Designing a minibinder for a putative pre-16S rRNA nuclease

The target is a putative pre-16S rRNA nuclease from the Patescibacteria group, or possibly one domain of it.

Target sequence: MRILAIDYGQKKVGVALATSQLAEPYKVIRFTSSKTLVKELGKIIEEEQIEKLIIGVSEGKIGEESKRFGEKLKIQFKLPLSFQDETLTTQEAQKLSFEAGIKRKKRKKLEDAFSAALILQAYLDSK

Starting binder: QSIQRKVFRPFLKAILKSLDDVFEENEDASEDEIQKLLKKFRKKQEDKFLEKLKKEEEKEKKKQ

Predicted structure:
């Protein structure tokens, strides 16, 4: 099953892909409008033949935005969708980047994609 | 959790390291170039770590 996970943010999203039992960082998308973001995700969904969506959800206002965004995607792309708790995944992504020896400047470019991979792997491990 | 630590985290570290090597060689690589390299490295690393995951799952089943 080909699964796409999204770590939603207001100005950028991290994207991860799983074609197996291993989640992989895929991309960071920077956007200025929701319409542009949805269009970009649609290209990925088509290119990678995605069959299921996972949306990372945290507590608070951003978590509520993530849920609304996820429901919008479910309707737009007519794909099954699940929500996954992401409370600690940002800290874990930073730790992984540091342990891998990635320079600080480069770490910031990729961290959201790795956060998305951690979200997706937590989902996969729960199944 | 043992499988996550033995397979998933090393897998992510390998991808991160491969990307860092690319950034050292191409400081201004475009997002499209990064995407293509991620796809290539994901496939290469995925096959390696899926085999390791299968072995670790077999070990866990034998302990049960």
């Amino acid at each position: 099953m080909r699964i796409l996970a999204i770590d939603y943010g207001q100005k950028k999203v991290g994207v991860a892909l799983a074609t197996s039992q291993l989640a992989e960082p895929y991309k960071v998308i920077r956007f200025t409008s929701s319409k542009t973001l949805v269009k970009e995700l649609g290209k990925i969904i088509e290119e990678e033949q995605i069959e299921k969506l996972i949306i990372g959800v945290s507590e608070g206002k951003i978590g509520e935005e993530s849920k609304r965004f996820g429901e919008k995607l479910k309707i737009q792309f007519k794909l099954p969708l699940s929500f996954q708790d992401e409370t600690l995944t940002t800290q874990e992504a930073q730790k992984l980047s540091f342990e891998a020896g990635i320079k600080r400047k480069k770490r910031k470019k990729l961290e959201d994609a790795f956060s998305a991979a951690l979200i997706l792997q937590a989902y996969l491990d729960s199944k | 959790q043992s499988i996550q630590r033995k397979v998933f985290r090393p897998f992510l570290k390998a991808i991160l390291k491969s990307l860092d090597d690319v950034f050292e060689e191409n400081e201004d690589a475009s997002e499209d170039e990064i995407q293509k390299l991620l796809k290539k490295f994901r496939k290469k690393q995925e096959d390696k770590f899926l085999e390791k995951l299968k072995k670790e799952e077999e070990k866990e089943k034998k302990k049960q």

All structures and binding changes here are computed, and none is measured in the lab.

1. What does methionine in place of Arg5, in the binder's first helix, do? Predicted binding holds level, so the starting design remains the incumbent. The arginine has no lasting partner, and methionine only grazes the target's Glu92, Leu118, Gln121 and Asp125, probably burying too little surface to matter.

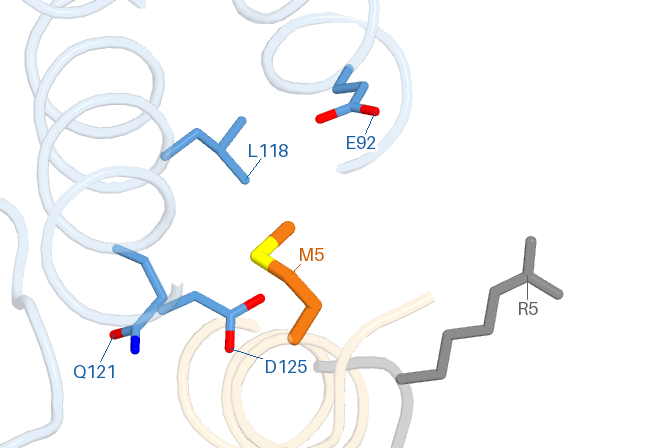
Methionine in place of Arg5 by target Glu92, Leu118, Gln121 and Asp125, with the old binder laid onto the new pose (old side chain gray, new orange, target blue). Throughout, dashed lines are the polar contacts of just the one model drawn; only those that persist from model to model count as bonds in the text.

2. How does lysine in place of Glu46, in the binder's second helix, fare? It is predicted to stabilize the complex greatly, and this design becomes the incumbent. Glutamate hydrogen-bonds to the target's Thr19 and Ser20 but sits near the negative Glu24. Lysine keeps the Thr19 bond and forms a salt bridge with Glu24, apparently turning repulsion into attraction.

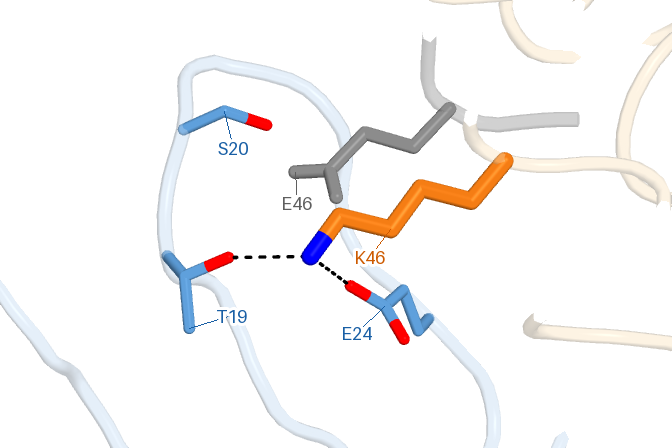
Lysine in place of Glu46, with target Thr19, Ser20 and Glu24.

3. Does alanine in place of Lys63, at the end of the binder's second helix, matter? The prediction hardly moves, and the incumbent stays. Neither side chain engages the target.

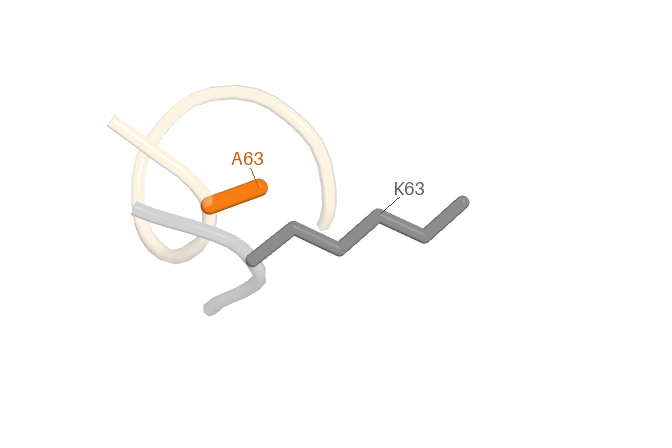
Alanine in place of Lys63, with no target residue near enough to draw.

4. What about glutamine in place of Lys17, in the binder's first helix? The design ties in silico and is not kept. Both residues merely brush the target's Ala100, so the lost charge seems to contribute little.

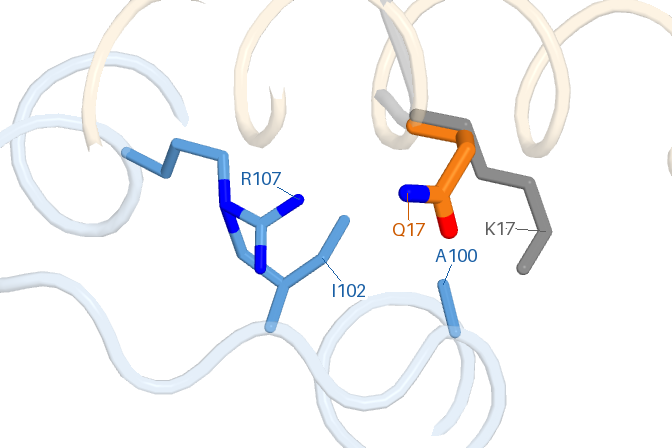
Glutamine in place of Lys17, with target Ala100, Ile102 and Arg107.

5. What happens with histidine in place of Arg9, serine in place of Phe11 and tryptophan in place of Leu12, all in the binder's first helix? The design falls far behind in the prediction and is dropped. In the incumbent, Arg9 pairs with the target's Glu99, Phe11 covers its Leu22 and Glu24, and Leu12 nestles among its Pro25, Leu96, Phe114 and Leu118. The variant cannot be placed reliably. Crowding by tryptophan and lost nonpolar surface at serine are plausible causes, but neither is isolated.

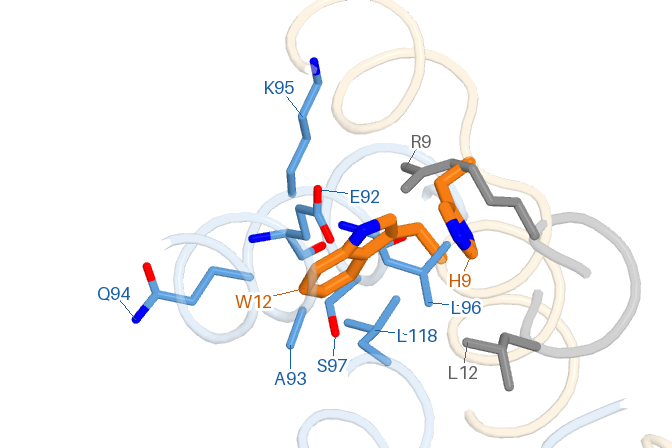
Tryptophan in place of Leu12 and histidine in place of Arg9, laid onto the earlier pose by target Glu92, Lys95, Leu96 and Leu118.

6. How does the binder take lysine in place of Leu19 and arginine in place of Glu24 in its first helix, plus methionine in place of Asn26 in its loop? The edits are predicted to impair binding severely, and none is kept. Only Leu19 has a firm contact to lose, with the target's Leu110. A charge against that nonpolar surface may be costly, but the variant has no trustworthy pose to check.

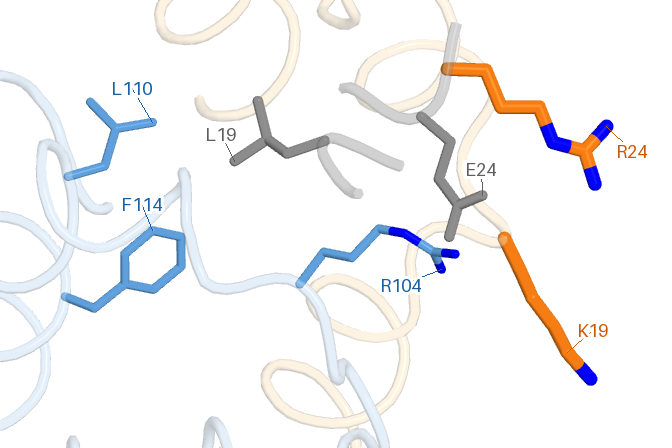
Lysine in place of Leu19 and arginine in place of Glu24, laid onto the earlier pose by target Arg104, Leu110 and Phe114.

7. What follows from tryptophan in place of Phe23, aspartate in place of Glu27 and phenylalanine in place of Leu38, spanning the binder's loop and both helices? The modelled interaction gets weaker, and the incumbent stands. Position 23 shifts from the target's Lys106 to its Leu110, and position 27 loses a backbone hydrogen bond to Lys106. Position 38 trades the target's Phe114 for Tyr26. The larger rings may disturb the fit, though the three effects cannot be separated.

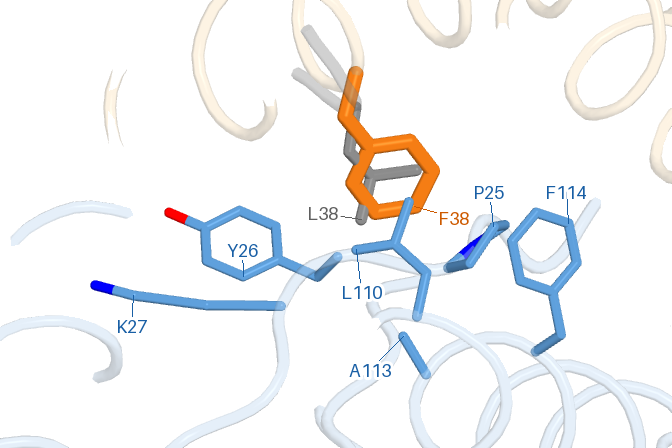
Phenylalanine in place of Leu38, with target Pro25, Tyr26, Leu110 and Phe114.

8. What if the binder has methionine in place of Leu16, glycine in place of Lys17 and isoleucine in place of Lys46? Predicted binding is essentially unchanged, and the incumbent stays. Methionine keeps the target's Leu96, Ala100 and Phe114 but loses Ile102, while glycine touches nothing. Isoleucine gives up the salt bridge and rests against the target's Leu22 and Glu24. Removing the repulsive glutamate may therefore explain much of design 2's gain, although the companion edits cloud the comparison.

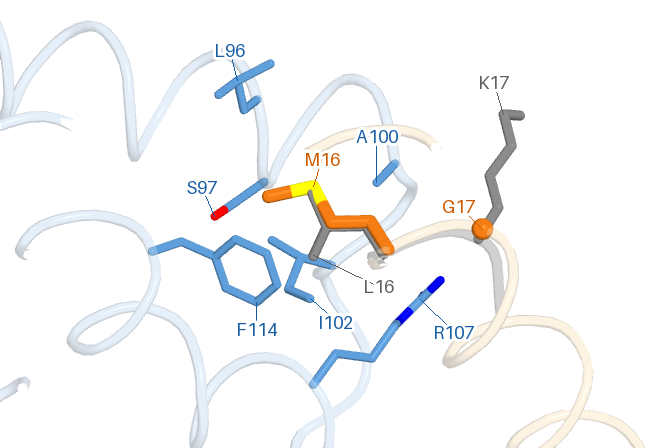
Methionine in place of Leu16 and glycine in place of Lys17, with target Leu96, Ala100, Ile102 and Phe114.

9. What does tryptophan in place of Arg9 do by itself? It draws level in the prediction and is not adopted. The ring lies against the target's Glu92 and Leu96, and a hydrogen bond to Glu99 replaces the salt bridge. This seems an even exchange, so binder position 9 need not be charged.

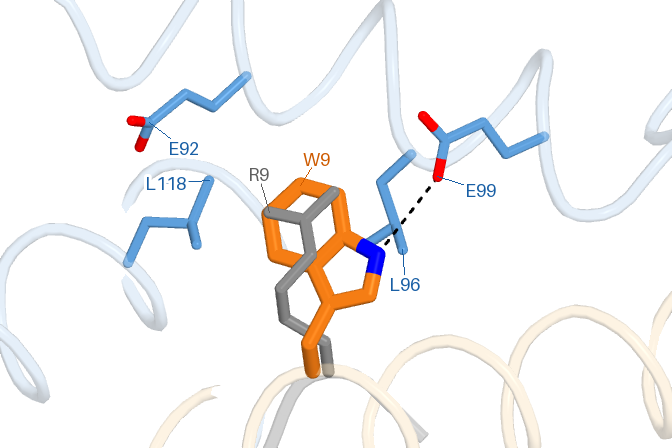
Tryptophan in place of Arg9, with target Glu92, Leu96, Glu99 and Leu118.

10. How does a binder fare with arginine in place of Leu12, asparagine in place of Asp28 and valine in place of Leu38? It underperforms badly in silico and is discarded. Asp28, in the loop, only skims the target, but both leucines contact its Pro25 and Phe114. Burying a charge there while shortening the other leucine could explain the loss, though no dependable pose emerges to show it.

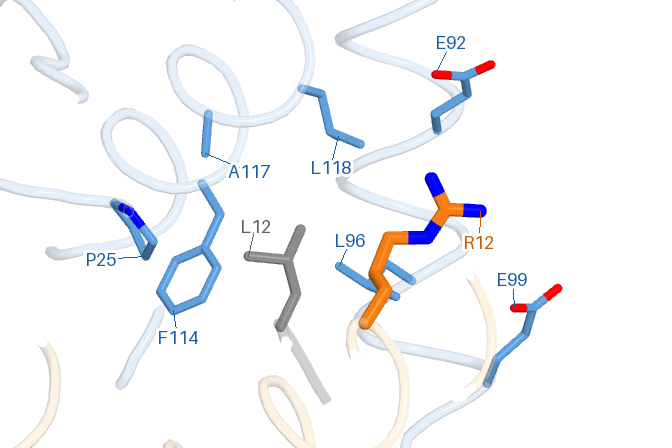
Arginine in place of Leu12, laid onto the earlier pose by target Pro25, Leu96, Phe114 and Leu118.

11. What comes of tyrosine in place of Phe11, with proline in place of Glu27 and leucine in place of Ala29 in the binder's loop? The design comes out ahead in the prediction, and all three edits pass into the new incumbent. The contacts do not explain why. Tyrosine still covers the target's Leu22 and Glu24, proline keeps the backbone bond to its Lys106, and leucine stays clear of it. Proline might stiffen the loop, but no edit is tested alone.

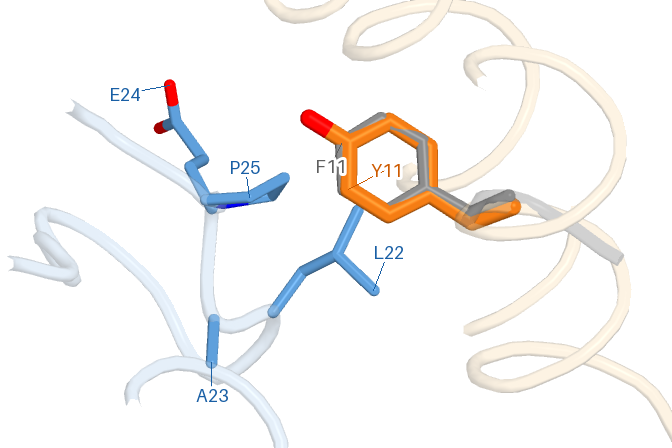
Tyrosine in place of Phe11, with target Leu22, Ala23, Glu24 and Pro25.

12. What does tyrosine in place of Phe23, late in the binder's first helix, do? It is predicted to destabilize the complex sharply and is rejected. Phenylalanine sits against the target's Ile102, Lys106 and Leu110, whereas tyrosine only just reaches Leu110. Binder Glu31 also loses its salt bridge to target Arg30, and new bridges to Lys106 do not compensate. The added hydroxyl probably fits poorly in this largely nonpolar spot.

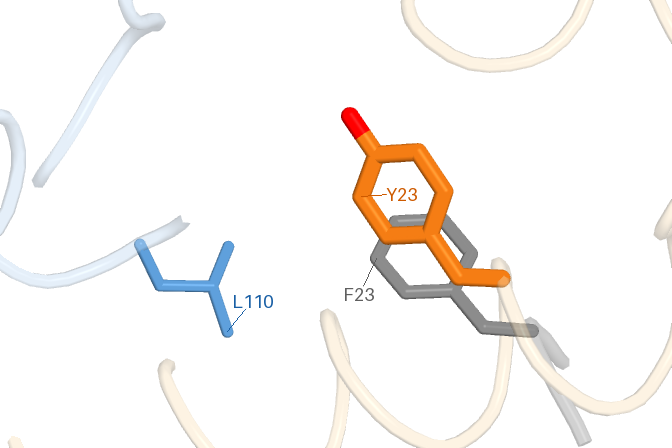
Tyrosine in place of Phe23 by target Leu110, with the old binder laid onto the new pose.

13. What does methionine in place of the binder's Leu16 do alone? The modelled interaction is no stronger or weaker, and leucine stays. Methionine lets go of the target's Ala100 and Ile102 but holds Leu96 and Phe114, which seems sufficient.

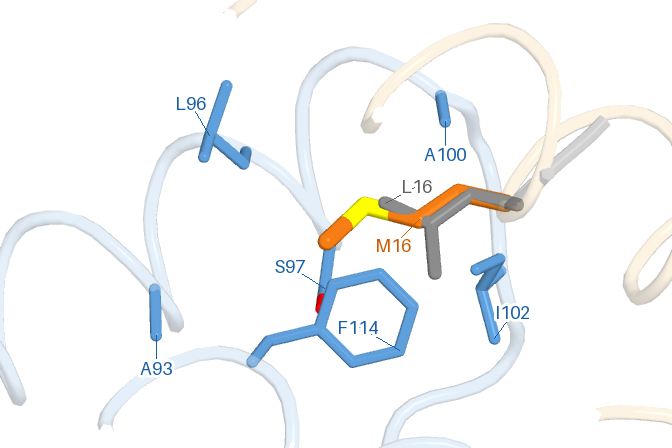
Methionine in place of Leu16, with target Leu96, Ala100, Ile102 and Phe114.

14. And if methionine in place of Leu16 comes with valine in place of Phe23 and glycine in place of Asp28? The result is a draw in silico, leaving the incumbent as it is. Methionine now also reaches the target's Ser97 and Arg107, valine meets its Arg104 and Lys106, and glycine adds little. Binder Asp20 gains a salt bridge to Arg107. In this company, position 23 can evidently do without a ring.

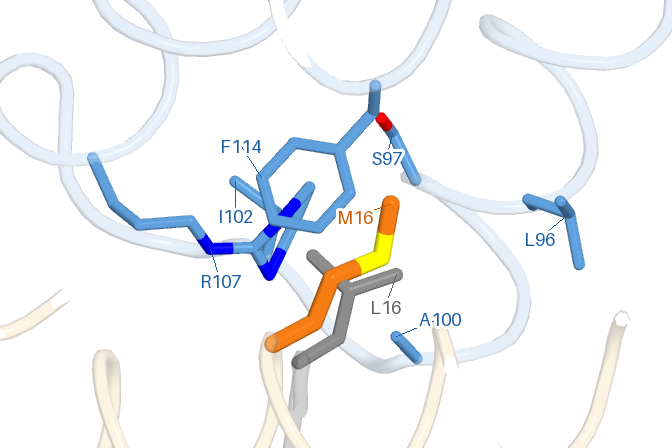
Methionine in place of Leu16, with target Leu96, Ser97, Ala100, Arg107 and Phe114.

15. How about isoleucine in place of Leu16, with phenylalanine in place of Gln35 and tyrosine in place of Leu38 in the binder's second helix? The design comes out behind in the prediction and is set aside. Isoleucine retains all of leucine's partners. Phenylalanine finds new nonpolar contacts but forfeits hydrogen bonds to the backbone of target Val28 and Lys109. Tyrosine loses the target's Pro25, Leu110 and Phe114 altogether. The second-helix edits look the likelier cause, without proof.

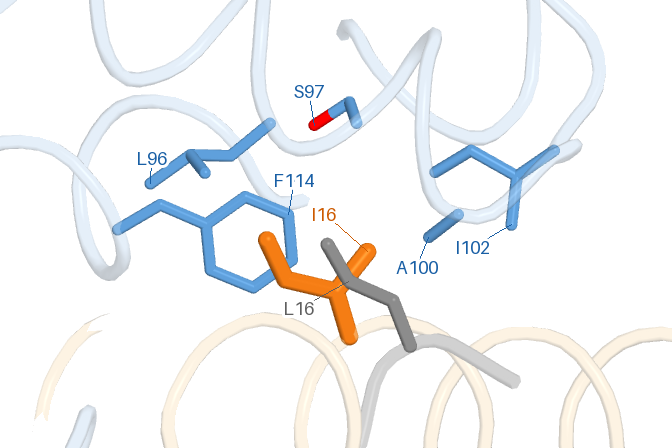
Isoleucine in place of Leu16, with target Leu96, Ser97, Ala100, Ile102 and Phe114.

16. What is the effect of phenylalanine in place of Leu50, in the binder's second helix? It is predicted to impair binding, so leucine stays. Leucine touches both Ser20 and Leu22 in a target loop, while phenylalanine keeps only Leu22. Binder Leu53 also loses target Gln21, suggesting that the ring is too bulky for the helix to lie close.

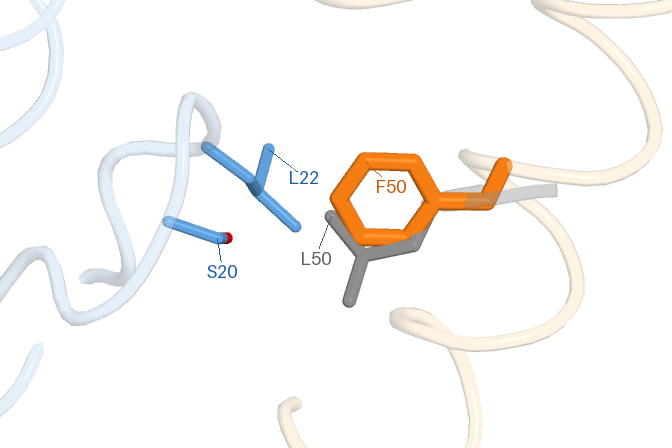
Phenylalanine in place of Leu50, with target Ser20 and Leu22.

17. What does threonine in place of the binder's Leu12 do? Predicted binding stays comparable, and the edit is not kept. Threonine retains only the target's Phe114, losing Pro25, Leu96 and Leu118, so the tie is hard to explain from these contacts. New contacts from binder Arg9 to Glu99, and from binder Leu16 and Asp20 to Arg107, may compensate.

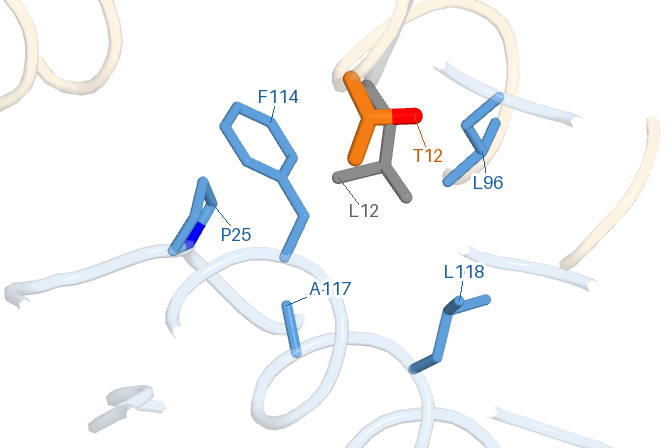
Threonine in place of Leu12, with target Pro25, Leu96, Phe114, Ala117 and Leu118.

18. Where does the binder stand with methionine in place of Phe8, leucine in place of Arg9 and asparagine in place of Gln35? It underperforms in silico, and the incumbent holds. Methionine keeps the target's Ala117, Leu118 and Gln121 but swaps Ala23 for Leu22, and leucine gains its Leu96. The shorter asparagine keeps the backbone bond to target Val28 but misses Lys109. Losing either the ring or that bond could be responsible.

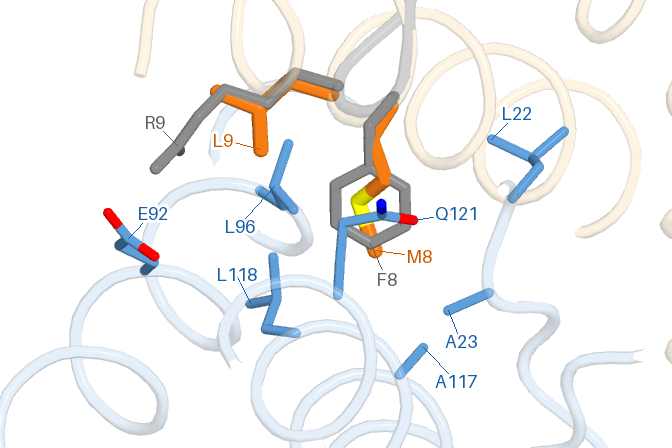
Methionine in place of Phe8 and leucine in place of Arg9, with target Leu22, Leu96, Ala117, Leu118 and Gln121.

19. What results from valine in place of Phe8, tryptophan in place of Phe23 and lysine in place of Leu53? The modelled interaction gets much weaker, and none is carried forward. Valine reaches only the target's Gln121, abandoning Ala23, Ala117 and Leu118. Tryptophan moves from its Ile102 toward Lys109, and lysine, in the binder's second helix, loses target Gln21. The vacated space at position 8 is a likely contributor, though not isolated.

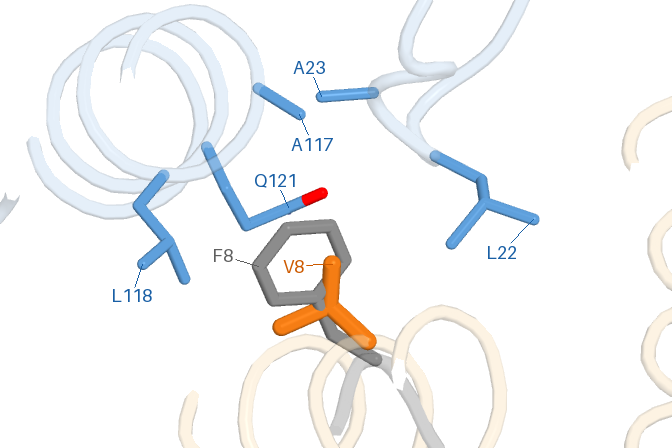
Valine in place of Phe8, with target Leu22, Ala23, Ala117, Leu118 and Gln121.

The best overall is design 11, which carries Tyr11, Pro27, Leu29 and Lys46 and comes out far ahead of the start in the prediction, with a confidently modelled interface.

Final binder: QSIQRKVFRPYLKAILKSLDDVFEENPDLSEDEIQKLLKKFRKKQKDKFLEKLKKEEEKEKKKQ

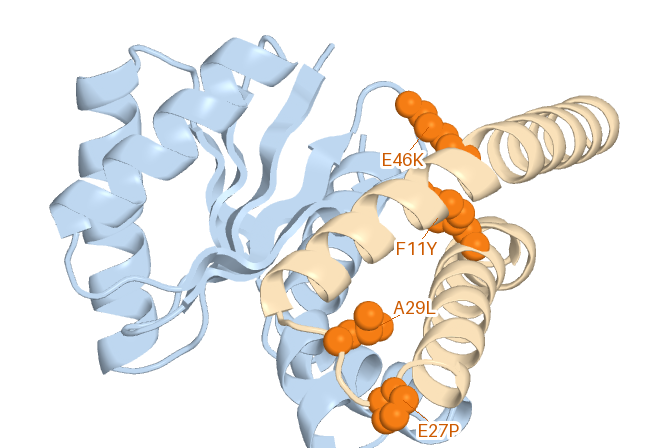
The final complex, with the target pale blue, the binder pale orange and the side chains that differ from the start as orange spheres.

The predictions favor a nonpolar face, formed by binder Phe8, Leu12, Ile15, Leu16, Leu19, Phe23 and Leu38, over the target's Pro25, Leu96, Ile102, Leu110, Phe114 and Leu118. Position 16 accepts methionine and position 12 threonine. Phenylalanine at 8 and leucine at 38 seem worth keeping, though their replacements all come with other edits. An aromatic ring at 11 covers the target's Leu22, and leucine fits beside it at 50.

Among polar contacts, the predictions favor lysine at binder position 46, facing the target's Glu24, although isoleucine also appears tolerated. Glutamine at 35 has the reach to bond to the target's backbone at both Val28 and Lys109. Binder positions 5, 9, 17 and 63 look permissive.

The clearest things to avoid, as modelled, are glutamate at binder position 46, tyrosine at 23 and phenylalanine at 50. Combined edits also argue, less firmly, against charges at 12 or 19 and tryptophan at 12 or 23.